Side-chain changes in a nanobody against a carboxymuconolactone decarboxylase-like protein

The starting design was a 126-residue nanobody (VHH), modelled against a largely helical site on a carboxymuconolactone decarboxylase-like domain-containing protein. All structures and binding effects described here came from computation rather than measurement.

Target sequence: MLKARMKNPAMVIPDVMQPIYALIGAVKKSGVPARTLELVHLRASQINGCGFCVDIGAREMKKAGETDERVFAVAAWRETPYFTDAERAALALAEAATRLSDRADPVPDDVWEEAARHYDEPALAALTLQIALTNLFNRFNVTTRQIAGSARLDARAENR

Starting nanobody sequence: EVQLVESGGGLVQPGGSLRLSCAASGRTISDYLMAWYRQAPGKGRELVAGILPSGTTIYADSVKGRFTISRDNAKNTLYLQMNSLRPEDTAVYYCAAYPPQGVRLFLFGGIHGGYWGQGTLVTVSS

Modelled complex:
Amino acid sequence: MLKARMKNPAMVIPDVMQPIYALIGAVKKSGVPARTLELVHLRASQINGCGFCVDIGAREMKKAGETDERVFAVAAWRETPYFTDAERAALALAEAATRLSDRADPVPDDVWEEAARHYDEPALAALTLQIALTNLFNRFNVTTRQIAGSARLDARAENR
Amino acid sequence: EVQLVESGGGLVQPGGSLRLSCAASGRTISDYLMAWYRQAPGKGRELVAGILPSGTTIYADSVKGRFTISRDNAKNTLYLQMNSLRPEDTAVYYCAAYPPQGVRLFLFGGIHGGYWGQGTLVTVSS
């Protein structure tokens, strides 16, 4: 039976809630398209194996009007035609910045320079912060084994 | 399954006060992340105030010092005391409940992971 190990750490340490909320707000004010922020979130979450995060991210993208093709293809974006050059640059950055321990020089110059062609300094800062925030939630959820769809399972207590 | 019913909305003059109530049924809300959101005409839905099971509160900057969120677990009811009301507070106010697993959705106001009331209109004008 799938069961979380404990409550989400943000529920146990409530002092983190206001600061996290403030950081989320800072990213949203940056001017980076919300669509791009969600791509980054989904890709980092896939890499970190956060089922909770992937489930929520994919559903929020669909609610926002994303096509099935774009949502399904995020994990394999390089070999699909569904993403703009700017979106591809953001996805590459998210992958590299999530895989920091995989190799020396984990975010190489070609990845960074391609992102810098599409995003100015404030936008690059916001993308970096979005990746960091995503990794924060991935670690909270994966470490404590939060179950994909569990928030929605409570909402599904309806007649069948 | 949680059902939420808001009440207490209405027309009030600038500088006035209003208290919103959200009666919950179906489940005890003591373990839920509870929040008030609002949506002004032509704008997106925004978090106004939240309260965690621990009692810790979160406020939007625009309402801090004027609004107070609280809950009475014995009555299974969430409250929003709104003082020093301004015309820009005019909106439909929604009560929301997120299970503890929905912390991310609570912070972002995601609709699919929470229970929502029908909303109550607050109009602040002369």

Residues are numbered sequentially along each chain, not by an antibody scheme. The nanobody's CDR2 lay along the target's Pro14, Met17, Gln18 and Tyr21, while Leu33 of CDR1 rested on target Met11. CDR3 supplied most of the remaining contacts, reaching from that same helical stretch to the target's His41, Phe52 and Ile56, and on to Ser150 and Ala151 near its C-terminus. Each variant was built on the best design so far, called the incumbent, and compared with it.

1. Engineered together into CDR3 of the starting design, Pro99Trp and Leu107Arg were predicted to loosen binding greatly. Pro99 had rested on target Ala151, and Leu107 among the target's Met17, Ile20, Tyr21 and Ile24. The variant could not be placed reliably, so its contacts were unknown. A charge in that hydrophobic patch was a plausible cause, but the bulky tryptophan could also have contributed. Neither mutation was kept.

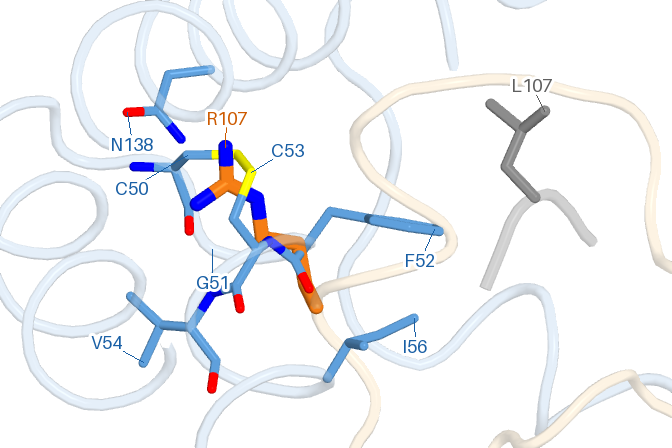
Leu107Arg, with the variant laid onto the earlier design's pose, showing the old side chain in gray, the new one in orange and target residues including Phe52, Ile56 and Asn138 in blue. Dashes in these pictures mark polar contacts in a single prediction; the text follows the consensus of the predictions, so the two can differ.

2. On this prediction, Gln101Glu would make binding much weaker. In CDR3, Gln101 had lain against the target's Phe52 and Ser150, whereas the glutamate variant had no dependable pose. The two side chains are nearly the same shape, which suggested that the negative charge, or the loss of the amide's hydrogen-bond donor, was poorly tolerated. Glutamine stayed.

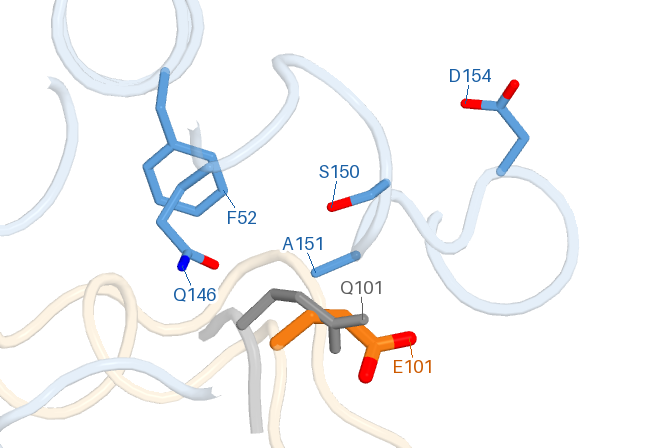
Gln101Glu beside target residues Phe52, Gln146, Ser150, Ala151 and Asp154.

3. Relative to the incumbent, the Pro99Arg variant improved predicted binding. The arginine kept proline's contact with target Ala151, extended to target Leu153 and formed a salt bridge with target Asp154. The nanobody's Gln101 also gained contact with target Ala151. A long, positive side chain apparently suited this acidic part of the target's tail, although the salt bridge did not persist in later models. This variant became the incumbent.

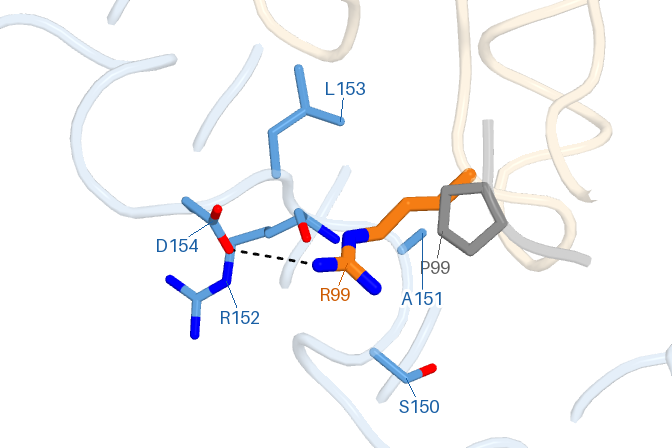
Pro99Arg with the target segment from Ser150 to Asp154.

4. Introduced into the new incumbent, Leu107Val loosened modelled binding sharply. Leucine had spanned the target's Met17, Ile20, Tyr21 and Ile24, and with valine no trustworthy arrangement of the complex emerged. Valine is also hydrophobic, but it is shorter and branches next to the backbone, so this patch probably required leucine's reach and shape as well as its nonpolar character. Leu107 was retained.

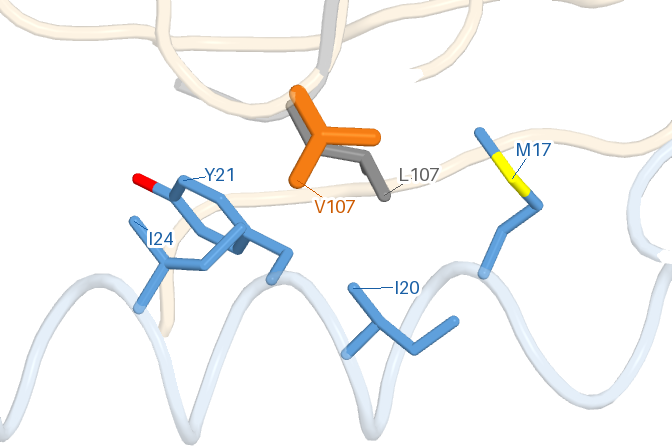
Leu107Val with target residues Met17, Ile20, Tyr21 and Ile24.

5. His112Tyr was expected to make binding stronger. The CDR3 histidine had touched only target Lys63. Tyrosine kept that contact and lay against the target's Ile56, Arg59 and Glu60, with a hydrogen bond to Arg59 and a backbone hydrogen bond to Glu60. Its larger ring and hydroxyl seemed to let it cover this helix and engage its polar groups at once. His112Tyr was carried forward alongside Pro99Arg.

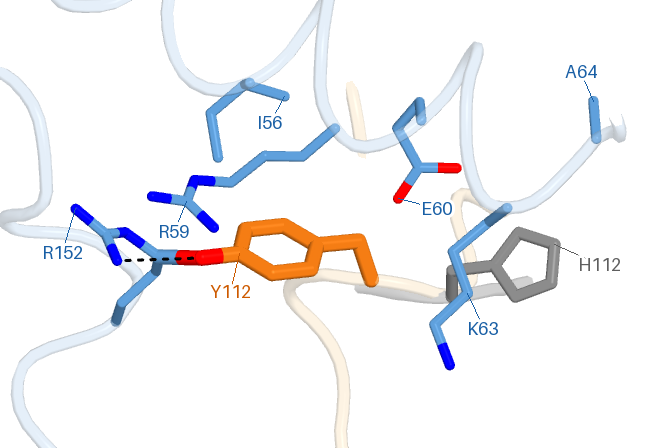
His112Tyr with target residues including Ile56, Arg59, Glu60 and Lys63.

6. What the Arg99Ser and Pro100Asp pair did to computed binding was reduce it. In CDR3, serine still touched target Ala151 and aspartate still touched target Met11, so the contacts did not explain the decline. Losing arginine's charge, giving up proline's rigidity or placing an acid beside methionine might each have mattered. The incumbent was unchanged.

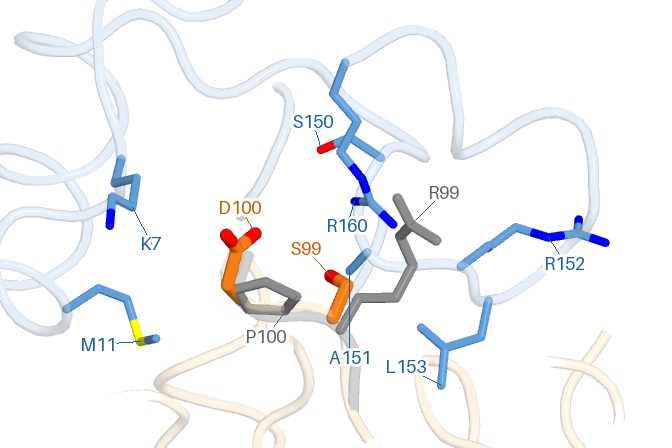
Arg99Ser and Pro100Asp with target residues including Lys7, Met11 and Ala151.

7. Built into the incumbent, Leu105His loosened predicted binding. This CDR3 leucine had leaned on the target's Ile56 and Glu60, and histidine retained only Ile56. A flat, polar ring probably fitted less well than leucine against the isoleucine and the carbon stem of the glutamate. The mutation was dropped.

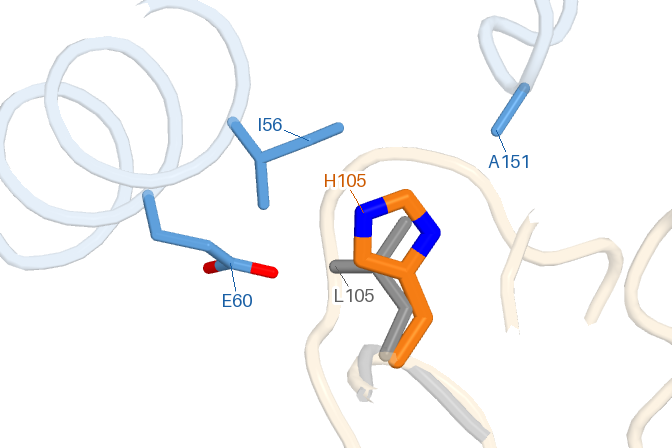
Leu105His beside target residues Ile56, Glu60 and Ala151.

8. According to the prediction, Arg99Val with Gly102Trp would make binding far weaker. In the incumbent's CDR3, Arg99 had contacted target Ala151 and Gly102 had only grazed target Phe52. The variant gave no credible pose from which to read new contacts. Tryptophan may have crowded the loop, but its effect could not be separated from the loss of arginine. Both mutations were set aside.

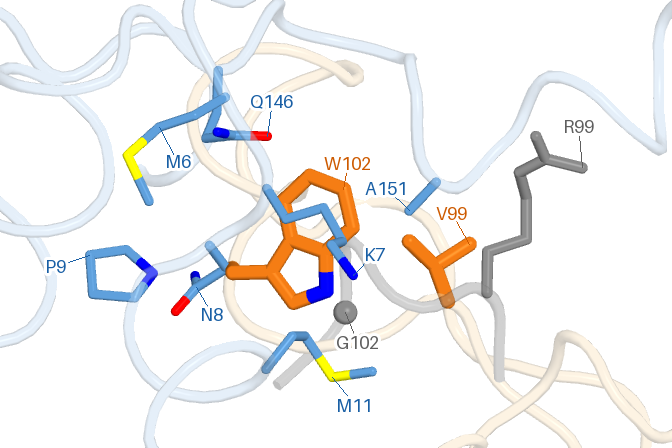
Arg99Val and Gly102Trp, with the variant laid onto the earlier design's pose, shown with target residues including Asn8, Met11, Gln146 and Ala151.

9. Compared with the incumbent, the Arg104Tyr variant reduced modelled binding. Arg104 of CDR3 had formed a salt bridge with target Glu38, hydrogen-bonded to target His41 and lain against both that histidine and target Phe137. Tyrosine kept all but the salt bridge and added the target's Phe52 and Ile56. Elsewhere, the nanobody's Arg99, Gln101 and Leu107 lost touch with target Ala151, Phe52 and Ile24, respectively. The added aromatic packing apparently could not repay the missing charge pair and the disturbed loop, and arginine stayed.

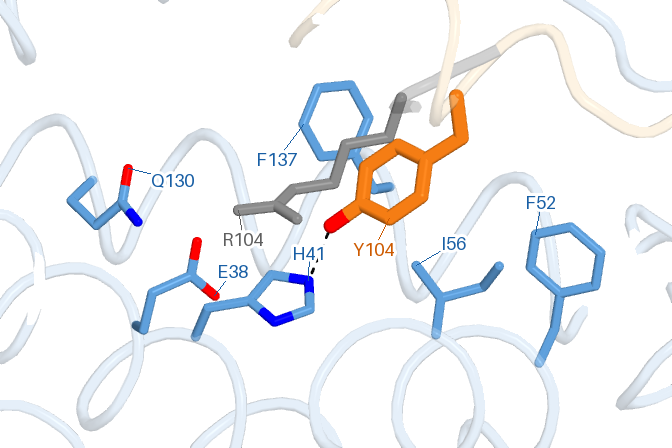
Arg104Tyr among target residues including Glu38, His41, Phe52, Ile56 and Phe137.

10. Engineered into the incumbent together, Leu33Phe and Arg104Phe loosened computed binding. In CDR1, Phe33 met target Met11 as leucine had. The nanobody's Phe104 settled against the target's Ala10, Phe137 and Phe140, giving up the bonds to target Glu38 and His41. Nanobody Phe108 gained target Phe137, but nanobody Pro53, Arg99 and Gln101 each lost a contact. The result was consistent with a need for arginine at position 104, though Leu33Phe may have shared the cost. Neither was adopted.

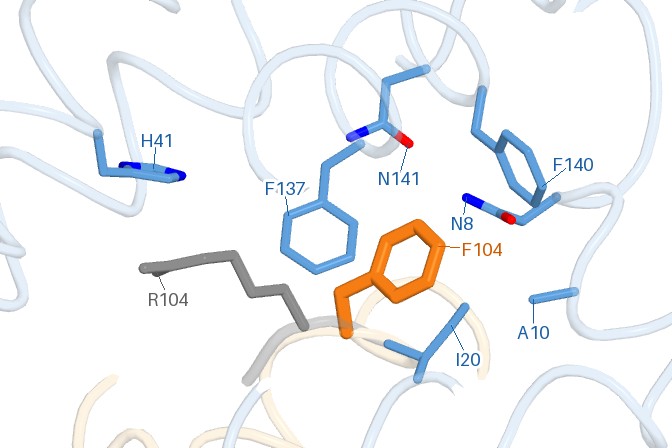
Arg104Phe among target residues including Ala10, His41, Phe137 and Phe140.

11. On this prediction, Gly113Asn would make binding weaker. The CDR3 glycine had merely brushed the target's Glu60 and Ala151, whereas asparagine rested against target Arg152. That added contact did not account for the outcome. Glycine may have allowed a backbone shape or a close approach that a side chain hindered, and it was kept.

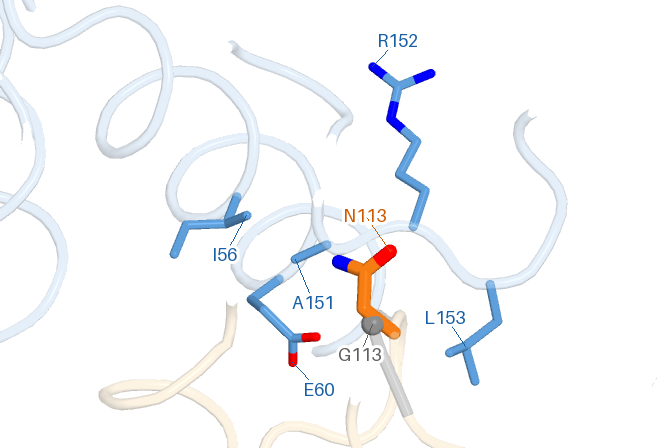
Gly113Asn with target residues including Glu60, Ala151 and Arg152.

12. The Tyr115Phe variant did essentially nothing to predicted binding. Tyr115 of CDR3 had touched target Asp154 in the starting design, but it made no lasting target contact in the incumbent, and neither did phenylalanine. The nanobody's Gln101 lost target Ser150 without evident cost. The hydroxyl seemed dispensable, but removing it brought no gain and the incumbent stood.

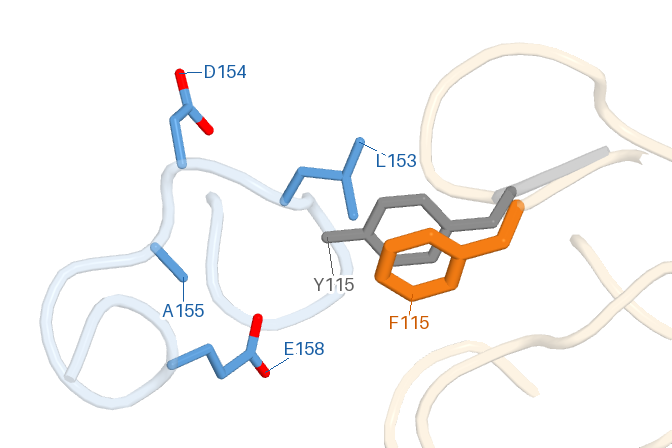
Tyr115Phe with target residues Leu153, Asp154, Ala155 and Glu158.

13. Placed in the incumbent, Gln101Tyr was predicted to loosen binding. Tyrosine kept glutamine's contact with target Phe52 and exchanged target Ser150 for Ala151, hydrogen-bonding to that alanine's backbone. The nanobody's Arg99 left target Ala151 and formed a salt bridge with target Glu158, which nanobody Arg27 also reached. With these gains, the contacts offered no clear explanation. Taken with Gln101Glu, the result suggested that a neutral side chain of moderate size fitted best, and glutamine remained.

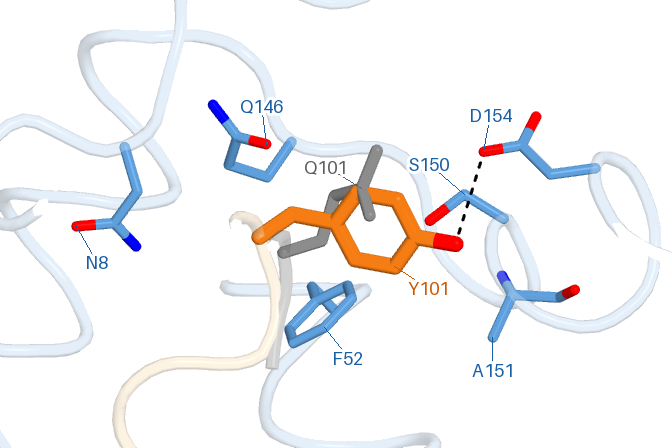
Gln101Tyr with target residues including Phe52, Ser150 and Ala151.

14. Together, Gly102Asn and Phe108Thr were expected to make binding stronger. In CDR3, Asn102 skimmed the target's Phe52, Ile56 and Ala151, where glycine had skimmed only Phe52. Thr108 kept phenylalanine's contact with target Ile24 but lost target Lys28. The nanobody's Gln101 and Val103 also lost target Ser150 and Met11, respectively. These contacts did not explain the gain. The loop may have sat more comfortably, but neither mutation could be credited alone. Both were carried into the new incumbent.

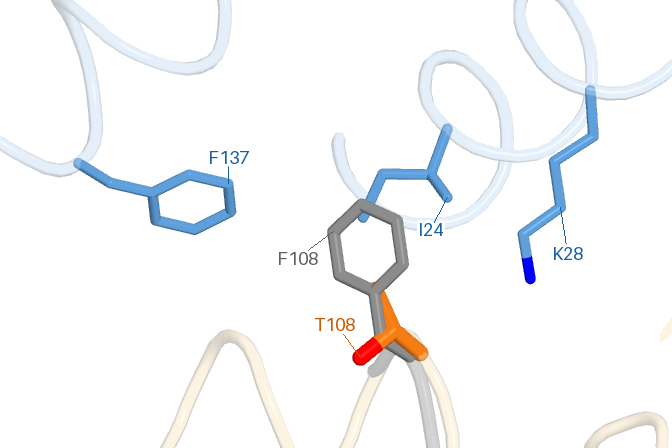
Phe108Thr beside target residues Ile24, Lys28 and Phe137.

15. Relative to that incumbent, the Ile58Gln variant reduced computed binding. In CDR2, Ile58 had covered the target's Met17, Gln18 and Tyr21, and glutamine lost the tyrosine. Nanobody Ile111 gained contact with target Lys63, and nanobody Gly113 gained a backbone hydrogen bond to target Glu60, but these did not compensate. A branched hydrocarbon probably suited the aromatic ring better than an amide did, and Ile58 was retained.

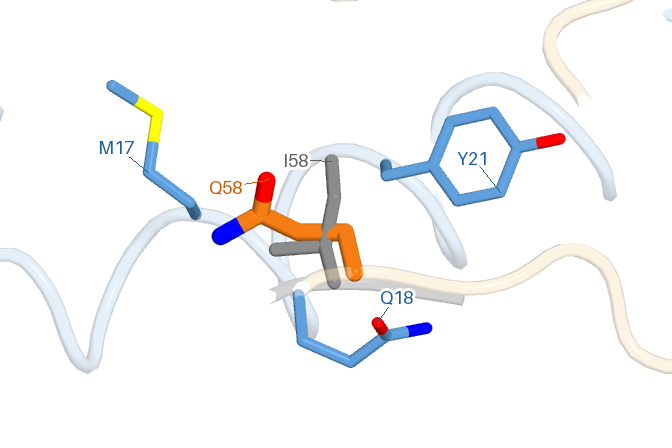
Ile58Gln with target residues Met17, Gln18 and Tyr21.

16. Engineered into the incumbent, Ser54Arg left predicted binding about the same. The CDR2 serine had only just reached target Pro14, and arginine found no consistent partner, probably because it faced solvent. Contacts gained between nanobody Val103 and target Met11, and between nanobody Tyr112 and target Lys63, made no evident difference. The mutation was not carried forward.

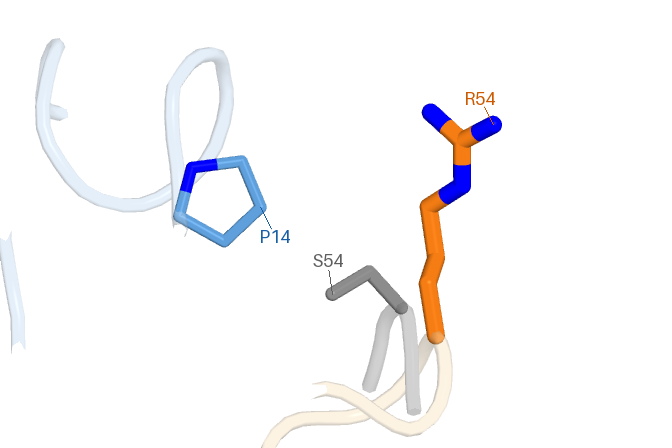
Ser54Arg with target residue Pro14.

The best design overall was variant 14, which carried Pro99Arg, Gly102Asn, Phe108Thr and His112Tyr, all in CDR3. It was predicted to bind far better than the starting design, and its interface was modelled with confidence.

Final nanobody sequence: EVQLVESGGGLVQPGGSLRLSCAASGRTISDYLMAWYRQAPGKGRELVAGILPSGTTIYADSVKGRFTISRDNAKNTLYLQMNSLRPEDTAVYYCAAYRPQNVRLFLTGGIYGGYWGQGTLVTVSS

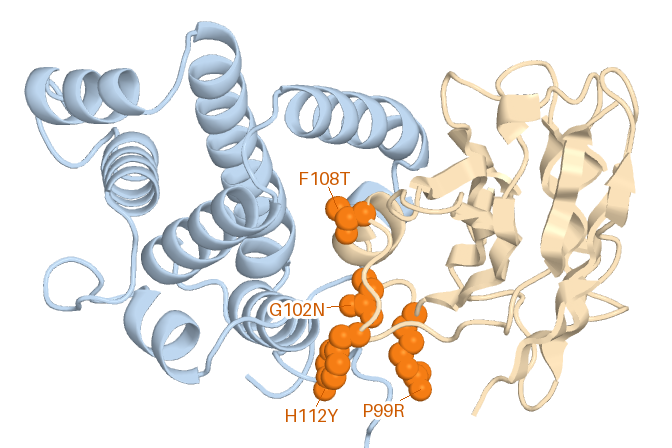
The whole final complex, with the target in pale blue, the nanobody in pale orange and the side chains that differ from the start as orange spheres.

The predictions favored a binder that covered the target's Met17, Ile20, Tyr21 and Ile24 with well-fitted aliphatic side chains, namely leucine at nanobody position 107 and isoleucine at 58. Against the target helix bearing Ile56, Arg59 and Glu60, they favored leucine at 105 and tyrosine at 112. Arginine was preferred at nanobody position 104, where it paired with target Glu38 and hydrogen-bonded to target His41, and at 99, beside the target's tail. Elsewhere in CDR3, glutamine at 101 and glycine at 113 fared best, while Asn102 and Thr108 were supported only as a pair. The changes tried at nanobody positions 54 and 115 mattered little.

The changes to avoid in the nanobody, on these predictions, were shortening Leu107, making Ile58 or Leu105 polar, replacing Arg104 with an aromatic ring, putting an acid or a large ring at 101, and enlarging Gly113. Extra contacts alone were a poor guide, since several variants gained them and were still predicted to bind more weakly.